User: The target is protein CTLA-2-beta-like isoform X1 from Clarias gariepinus.

Target sequence: MLLQMMASGKSTPLDSSLDASWKKWKTTYKKDYKTPAEEASRRAIWEENLKIIERHNQEYKKGLQTCELGMNQFGDMAPNEVGRGGLLESCGQ

Starting minibinder: QKLSDEEKERIKLIIANYLVEFYKKNGNLEAVVTEAKKLLKKFGLPPSEEIIKQVLIYFAYFLKKSQ

In silico complex, binder last:
Amino acid sequence: MLLQMMASGKSTPLDSSLDASWKKWKTTYKKDYKTPAEEASRRAIWEENLKIIERHNQEYKKGLQTCELGMNQFGDMAPNEVGRGGLLESCGQ
Amino acid sequence: QKLSDEEKERIKLIIANYLVEFYKKNGNLEAVVTEAKKLLKKFGLPPSEEIIKQVLIYFAYFLKKSQ
């Protein structure tokens, strides 16, 4: 899986140090991806979101921010999945 | 710090997901708008009407999906 993804050159290499956190997040939110390719894609999105969250939370720990951010059940979603889907959902209203 | 367009969109998404959890605890939509403005400033994004609206569109989407 990882070798195939790295050989494709289309995705950033996954950070194996996050494997335990990923498994815990999946268990918490009952994620059940149908294929290894889908899981790898969702893991990559989740890692991108986590990078931003952890950067903010480091500033929070230093007193530079007033709140701590976290992952919820949508932590594996990218912006392009929301805006386009939202337009379709609003058409029937 | 300089933010790419892709990073700006991800930040708005992340704020929206936090606001879903914030709203579930507080139940106050006026407080959601205030909190969105605060977080946008902290990430270096202007809390303009346009950007707040974009965050609230994401917020509404995720709130509906979470119900």

All structures and binding outcomes here are computed predictions, not measurements.

What consequence do the binder swaps p.Asn17Met and p.Tyr18Asn have for binding?

Expert: Predicted binding becomes stronger, and this variant becomes the baseline. Met17 keeps the contacts with target Asn72 and Phe74 and also reaches Gly75. Asn18 still rests against target Leu69 and adds a hydrogen bond to the Gly70 backbone. Either swap could account for the gain.

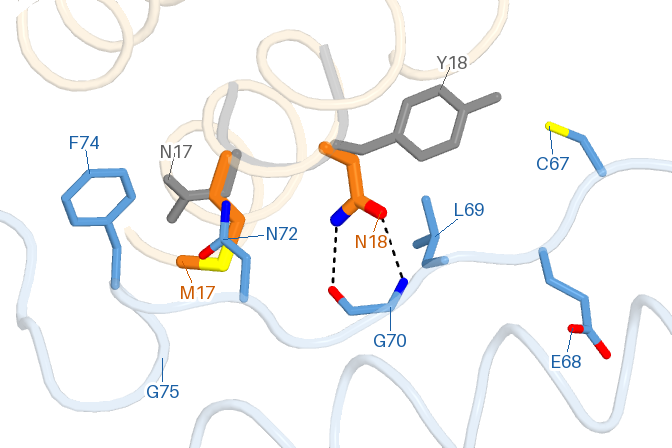
Swaps p.Asn17Met and p.Tyr18Asn, with old side chains gray, new ones orange, and target residues including Leu69, Gly70, Asn72 and Phe74 blue. Throughout, dashed lines are the polar contacts of just the one model drawn; the text counts only contacts that most of the models share.

User: Is p.Leu13Asn likely to hurt the interaction?

Expert: Yes, it is predicted to hurt. Leu13 lies against target Ala78, Pro79 and Val82, of which asparagine keeps only Pro79. A new hydrogen bond to the target's Met77 backbone apparently cannot repay the lost nonpolar contact.

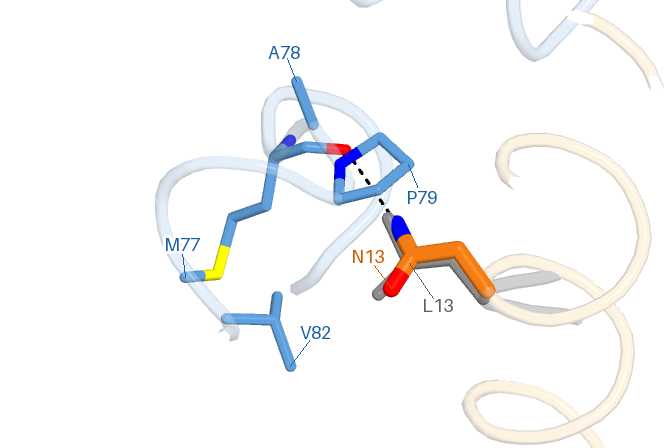
Swap p.Leu13Asn beside target Met77, Ala78, Pro79 and Val82.

User: Is binding impaired by p.Met17Val with p.Phe62Tyr?

Expert: Yes, severely, in the prediction. Both original residues touch target Phe74, but the variant has no reliable bound arrangement. Shortening one side chain or adding a hydroxyl to the other might disturb that shared patch.

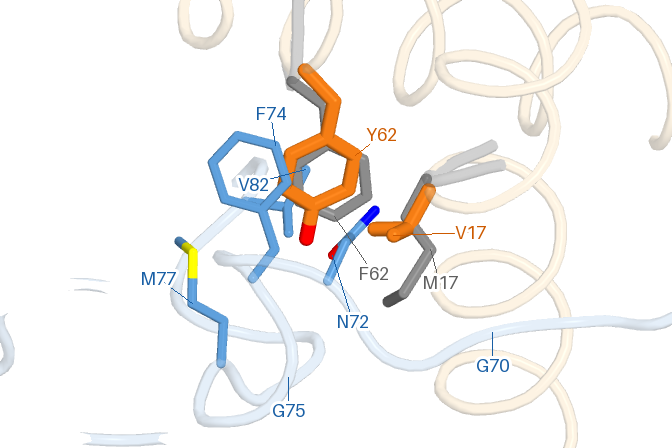
Swaps p.Met17Val and p.Phe62Tyr near target Asn72, Phe74, Met77 and Val82.

User: True or false: the p.Leu13Ser variant binds less tightly than the baseline.

Expert: True, it is predicted to bind less tightly. Serine touches target Pro79 but loses Ala78 and Val82. As with asparagine, a polar side chain seems a poor substitute for leucine on this hydrophobic surface.

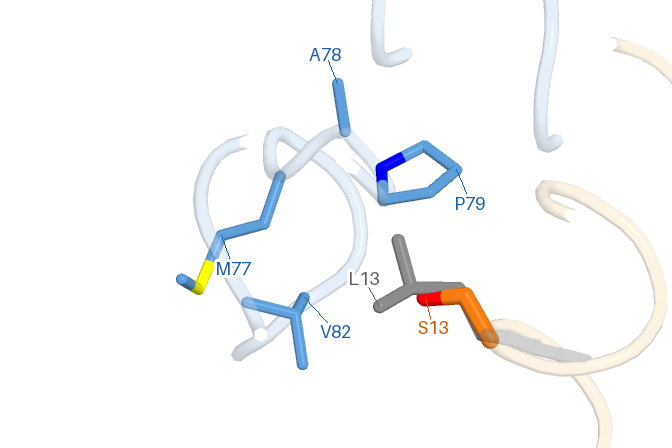
Swap p.Leu13Ser beside target Ala78, Pro79 and Val82.

User: Will p.Glu9Asp with p.Leu13Glu let the binder engage more strongly?

Expert: No, far less strongly, according to the model, which cannot place the binder with confidence. Both original residues meet target Pro79. Burying a charge at binder position 13 is a plausible cause, though the shorter Asp9 may contribute.

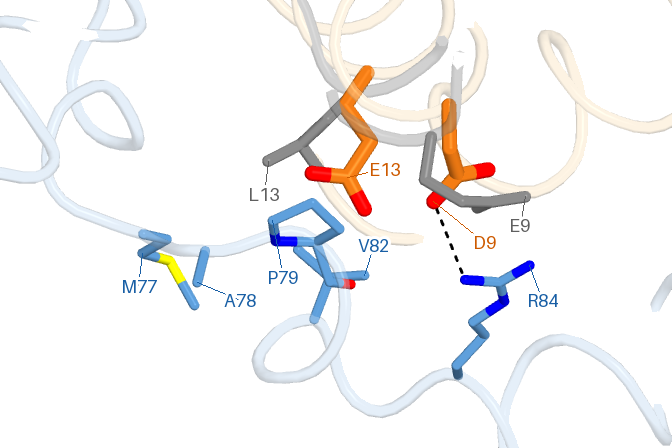
Swaps p.Glu9Asp and p.Leu13Glu near target Ala78, Pro79 and Val82.

User: Is p.Glu7Val with p.Leu39Tyr an improvement or a regression?

Expert: Neither; predicted binding is on par, so the baseline stays. Val7 gives up a salt bridge to target Arg55 and only grazes Ile52. Tyr39 keeps target Leu69 and adds Cys67. These effects may cancel, or both may be small.

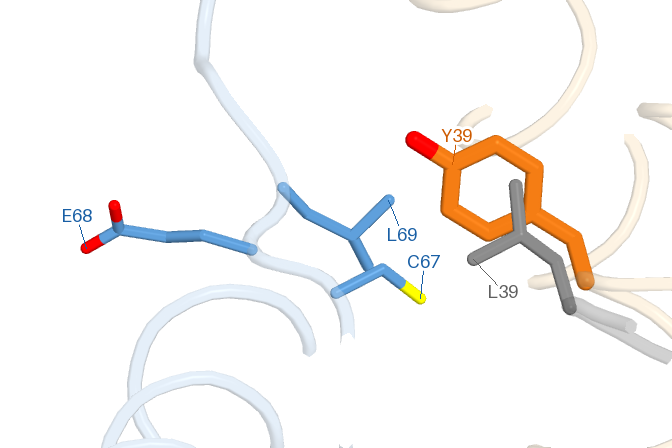
Swap p.Leu39Tyr beside target Cys67, Glu68 and Leu69.

User: What does p.Lys42Asp do to binding?

Expert: Predicted binding becomes much stronger, making this the new baseline. Lys42 only skims the target. Asp42 settles against target His56 and Gln65, hydrogen bonds through its own backbone to Gln65, and bonds to the backbone and side chain of Thr66. A short carboxylate seems well suited to the hydrogen bond donors in this loop.

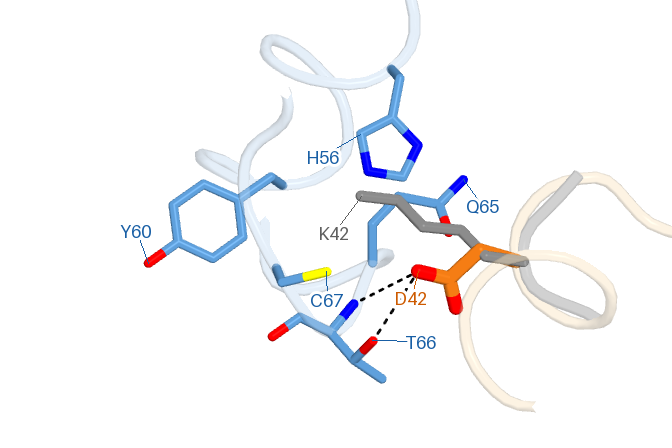
Swap p.Lys42Asp among target His56, Gln65 and Thr66.

User: Could you tell me whether p.Phe62Met with p.Ser66Tyr is likely to hurt?

Expert: No, the pair is expected to help, and both join the baseline. Met62 keeps target Phe74 but loses Met77 and Val82, while Tyr66 only brushes Gln73 and the Phe74 that serine rested on. Elsewhere, binder Met17 gains target Met71, and binder Leu13 trades Val82 for Met77. The helices may settle differently, but the local contacts do not explain the gain.

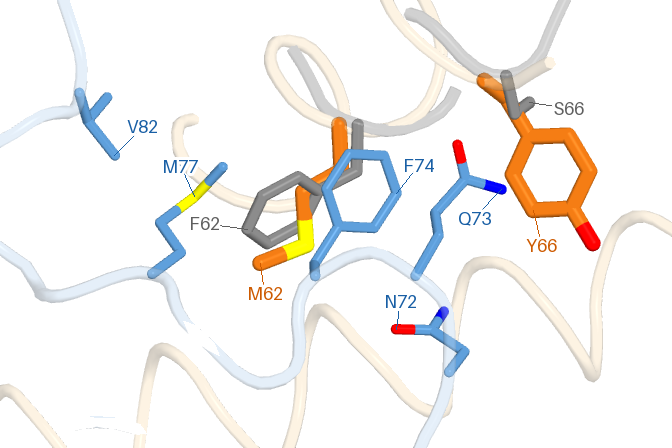
Swaps p.Phe62Met and p.Ser66Tyr near target Gln73, Phe74, Met77 and Val82.

User: Is binding impaired by p.Glu21Asp?

Expert: Yes, modelled binding is impaired. Glu21 both hydrogen bonds to target Asn72 and lies against it, whereas aspartate keeps only the bond. Binder Lys65 also loses target Phe74, and binder Gln67 its bond to Gln73. With charge unchanged, reach probably matters.

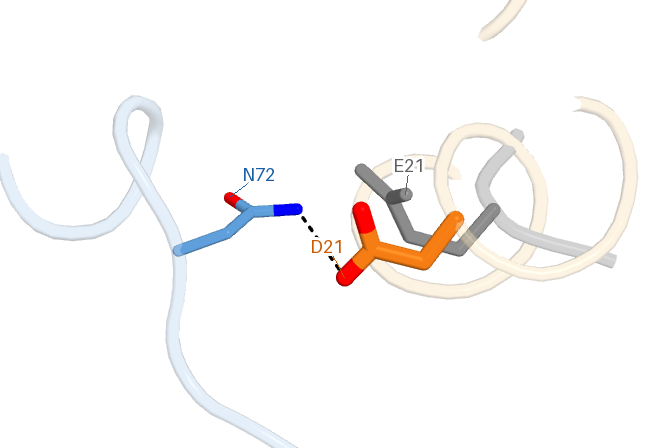
Swap p.Glu21Asp beside target Asn72.

User: True or false: combining p.Glu21Asp with p.Asn26Asp gives looser binding than the baseline.

Expert: True, as computed. Asp21 again retains only its hydrogen bond to target Asn72. Binder position 26 makes no lasting contact before or after, so the shortened residue 21 is the likelier cause.

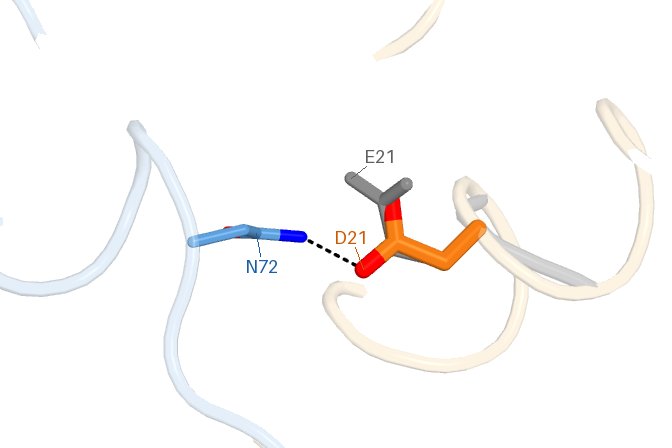
Swap p.Glu21Asp in this variant, with target Asn72.

User: Will p.Tyr58Met with p.Tyr61Glu make the binder engage more strongly?

Expert: No, about as strongly in the prediction, and neither is kept. Met58 covers target Pro79 and Val82 as tyrosine does. Glu61 keeps target Val82, loses Met77, and hydrogen bonds to the backbone of Gly83 instead of Glu81. It looks like an even exchange.

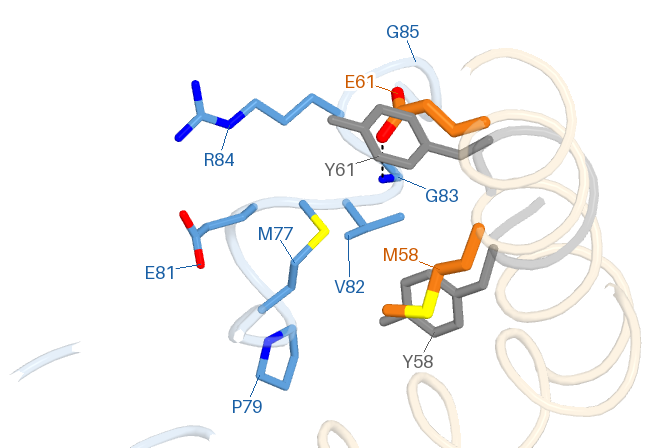
Swaps p.Tyr58Met and p.Tyr61Glu near target Pro79, Glu81, Val82 and Gly83.

User: Is p.Tyr58Met with p.Lys65Leu an improvement or a regression?

Expert: A predicted regression. Met58 retains target Pro79 and Val82, and Leu65 retains Phe74, so direct contacts do not explain it. Other contacts shift, including the loss of binder Gln67's bond to target Gln73. Since the previous variant tolerates Met58, suspicion leans toward Leu65, although it is not isolated.

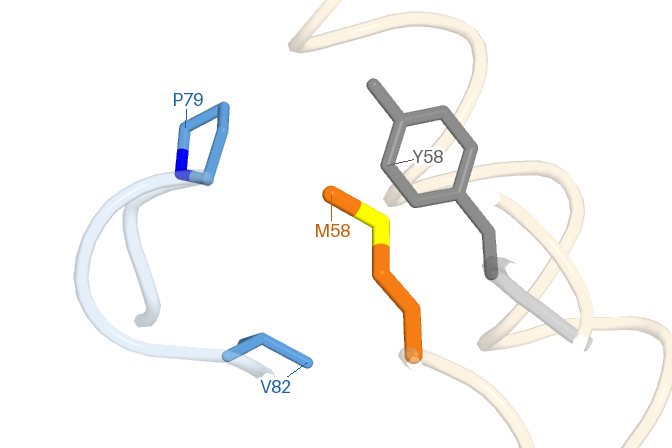
Swap p.Tyr58Met beside target Pro79 and Val82.

User: What consequence do p.Asn18Tyr and p.Asp42Lys have together?

Expert: Computed binding becomes much weaker. Both restore starting residues. Tyr18 keeps target Leu69 but loses the Gly70 backbone bond. Lys42 still touches target Gln65 and bonds to Thr66, yet loses His56 and the bonds involving backbone atoms. This suggests that hydrogen bonding along the target's loop is important.

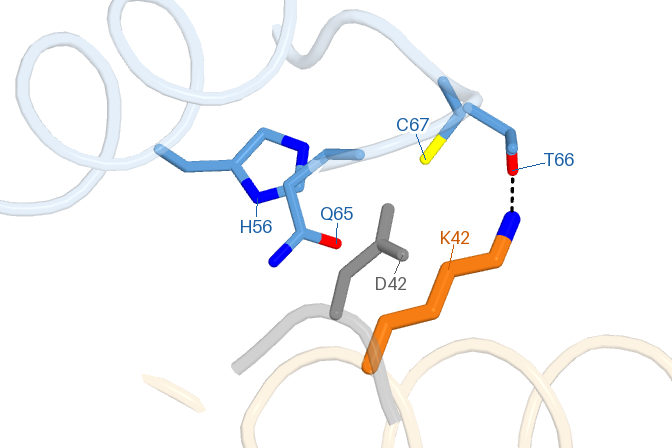
Swap p.Asp42Lys among target His56, Gln65 and Thr66.

User: Is p.Ile14Leu with p.Met17Asn likely to hurt the interaction?

Expert: Yes, it is predicted to hurt badly. Leu14 meets the same target residues as isoleucine: Asn49, Ile52 and Ile53. Asn17 loses target Met71 and Gly75, and binder Asn18 loses its bond to Gly70. Methionine's reach may be missed, though leucine's different shape could also matter.

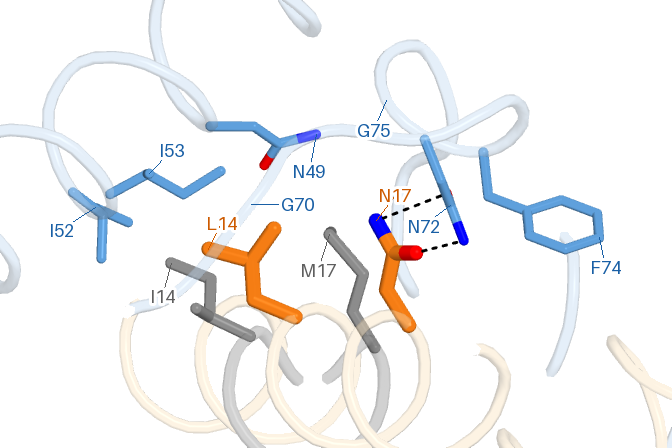
Swaps p.Ile14Leu and p.Met17Asn near target Ile52, Ile53, Asn72 and Phe74.

User: Is binding impaired by p.Arg10Glu with p.Leu13Ile?

Expert: Yes, predicted binding is greatly impaired, and no dependable complex emerges. Arg10 hydrogen bonds to target Asn49 and lies against Glu48, Ile52 and Pro79, so a glutamate might be repelled by Glu48. Isoleucine's branching could also spoil Leu13's fit against target Met77, Ala78 and Pro79.

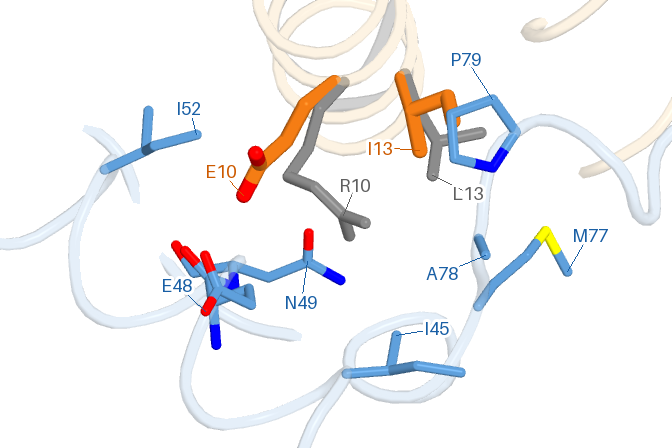
Swaps p.Arg10Glu and p.Leu13Ile laid onto the baseline's pose, near target Glu48, Asn49 and Pro79.

User: True or false: the variant with p.Ile14Lys and p.Lys38Val binds less tightly than the baseline.

Expert: True, far less tightly in the model, which leaves its placement uncertain. Lys14 would bring a charge to where isoleucine meets target Ile52 and Ile53, probably at a high cost. Replacing Lys38, which touches target Thr66, may add to that.

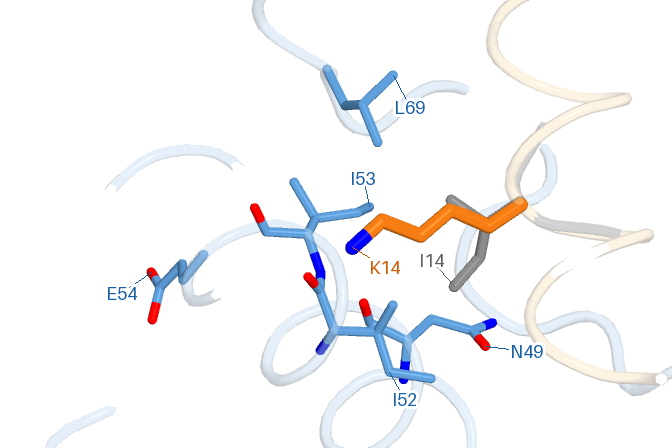
Swap p.Ile14Lys laid onto the baseline's pose, near target Asn49, Ile52 and Ile53.

User: Will p.Lys38Glu let the binder engage more strongly?

Expert: No, it is expected to engage about as strongly, and the baseline stands. Lysine rests on target Thr66, while glutamate hardly reaches it. Neither that contact nor the positive charge appears essential.

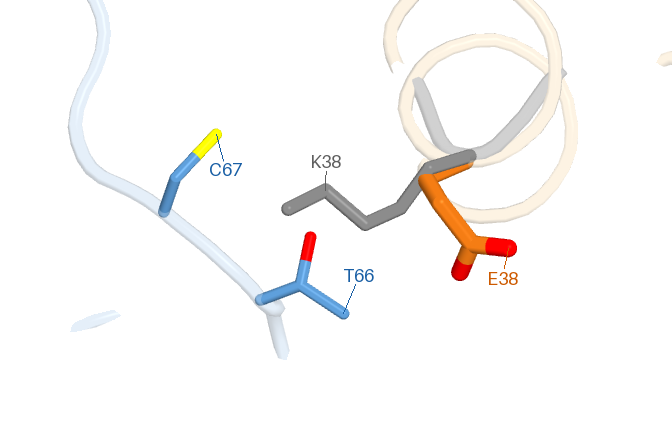
Swap p.Lys38Glu beside target Thr66 and Cys67.

User: Is p.Glu9Lys with p.Asp42Ser an improvement or a regression?

Expert: A regression in predicted binding. Lys9 keeps the contact with target Pro79. Ser42 hydrogen bonds to target His56 and keeps the backbone bond to Gln65, but loses Thr66 entirely. That loss is a plausible cause, though the charge reversal at position 9 may share it.

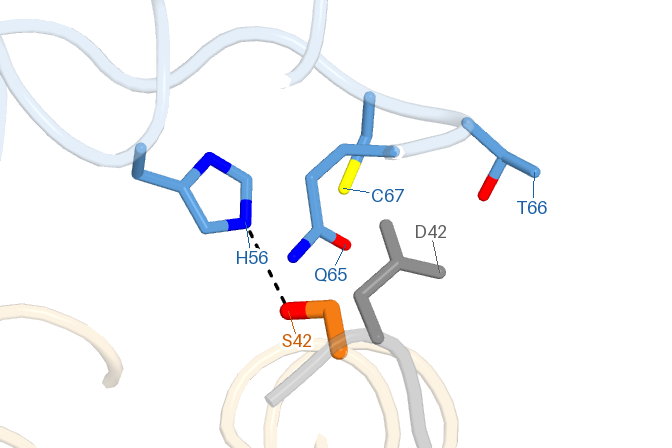
Swap p.Asp42Ser among target His56, Gln65 and Thr66.

User: Which design is best overall, and what does this target want from a binder?

Expert: The best carries p.Asn17Met, p.Tyr18Asn, p.Lys42Asp, p.Phe62Met and p.Ser66Tyr. It is predicted to bind far better than the start, with a confidently modelled interface.

Final sequence: QKLSDEEKERIKLIIAMNLVEFYKKNGNLEAVVTEAKKLLKDFGLPPSEEIIKQVLIYFAYMLKKYQ

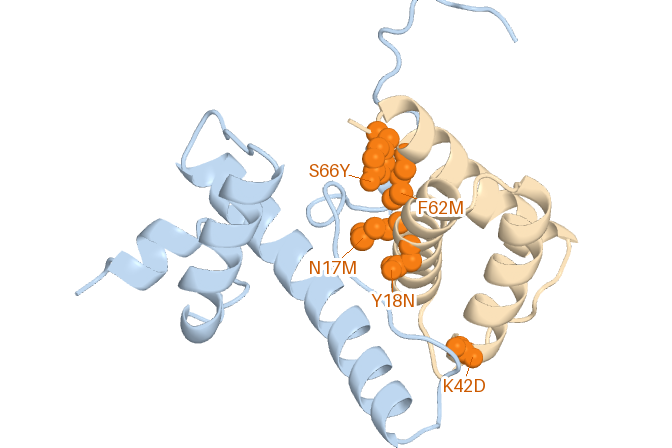
The whole final complex, with the target pale blue, the binder pale orange, and side chains that differ from the start as orange spheres.

On the binder's first helix, the predictions favor a hydrophobic center: Leu13 against target Met77 to Pro79, Ile14 against Ile52 and Ile53, and the long Met17 across Met71, Asn72, Phe74 and Gly75. Around it they favor hydrogen bonding side chains of suitable length, with binder Arg10 reaching target Asn49, Asn18 the Gly70 backbone, and Glu21 reaching Asn72.

On the second helix they favor aspartate at position 42, facing target His56, Gln65 and Thr66, which gives the clearest gain from a single swap. The third helix covers target Phe74 and Val82, with Met62 and the nearby Tyr66 favored as a pair. Binder positions 7, 38, 39, 58 and 61 appear more forgiving.

The predictions disfavor polar residues at binder position 13, a shorter acid at 21 and lysine at 42. Less certainly, because these swaps come paired with others, they also disfavor an acid at 10, a charge at 14, shorter side chains at 17, serine at 42 and leucine at 65.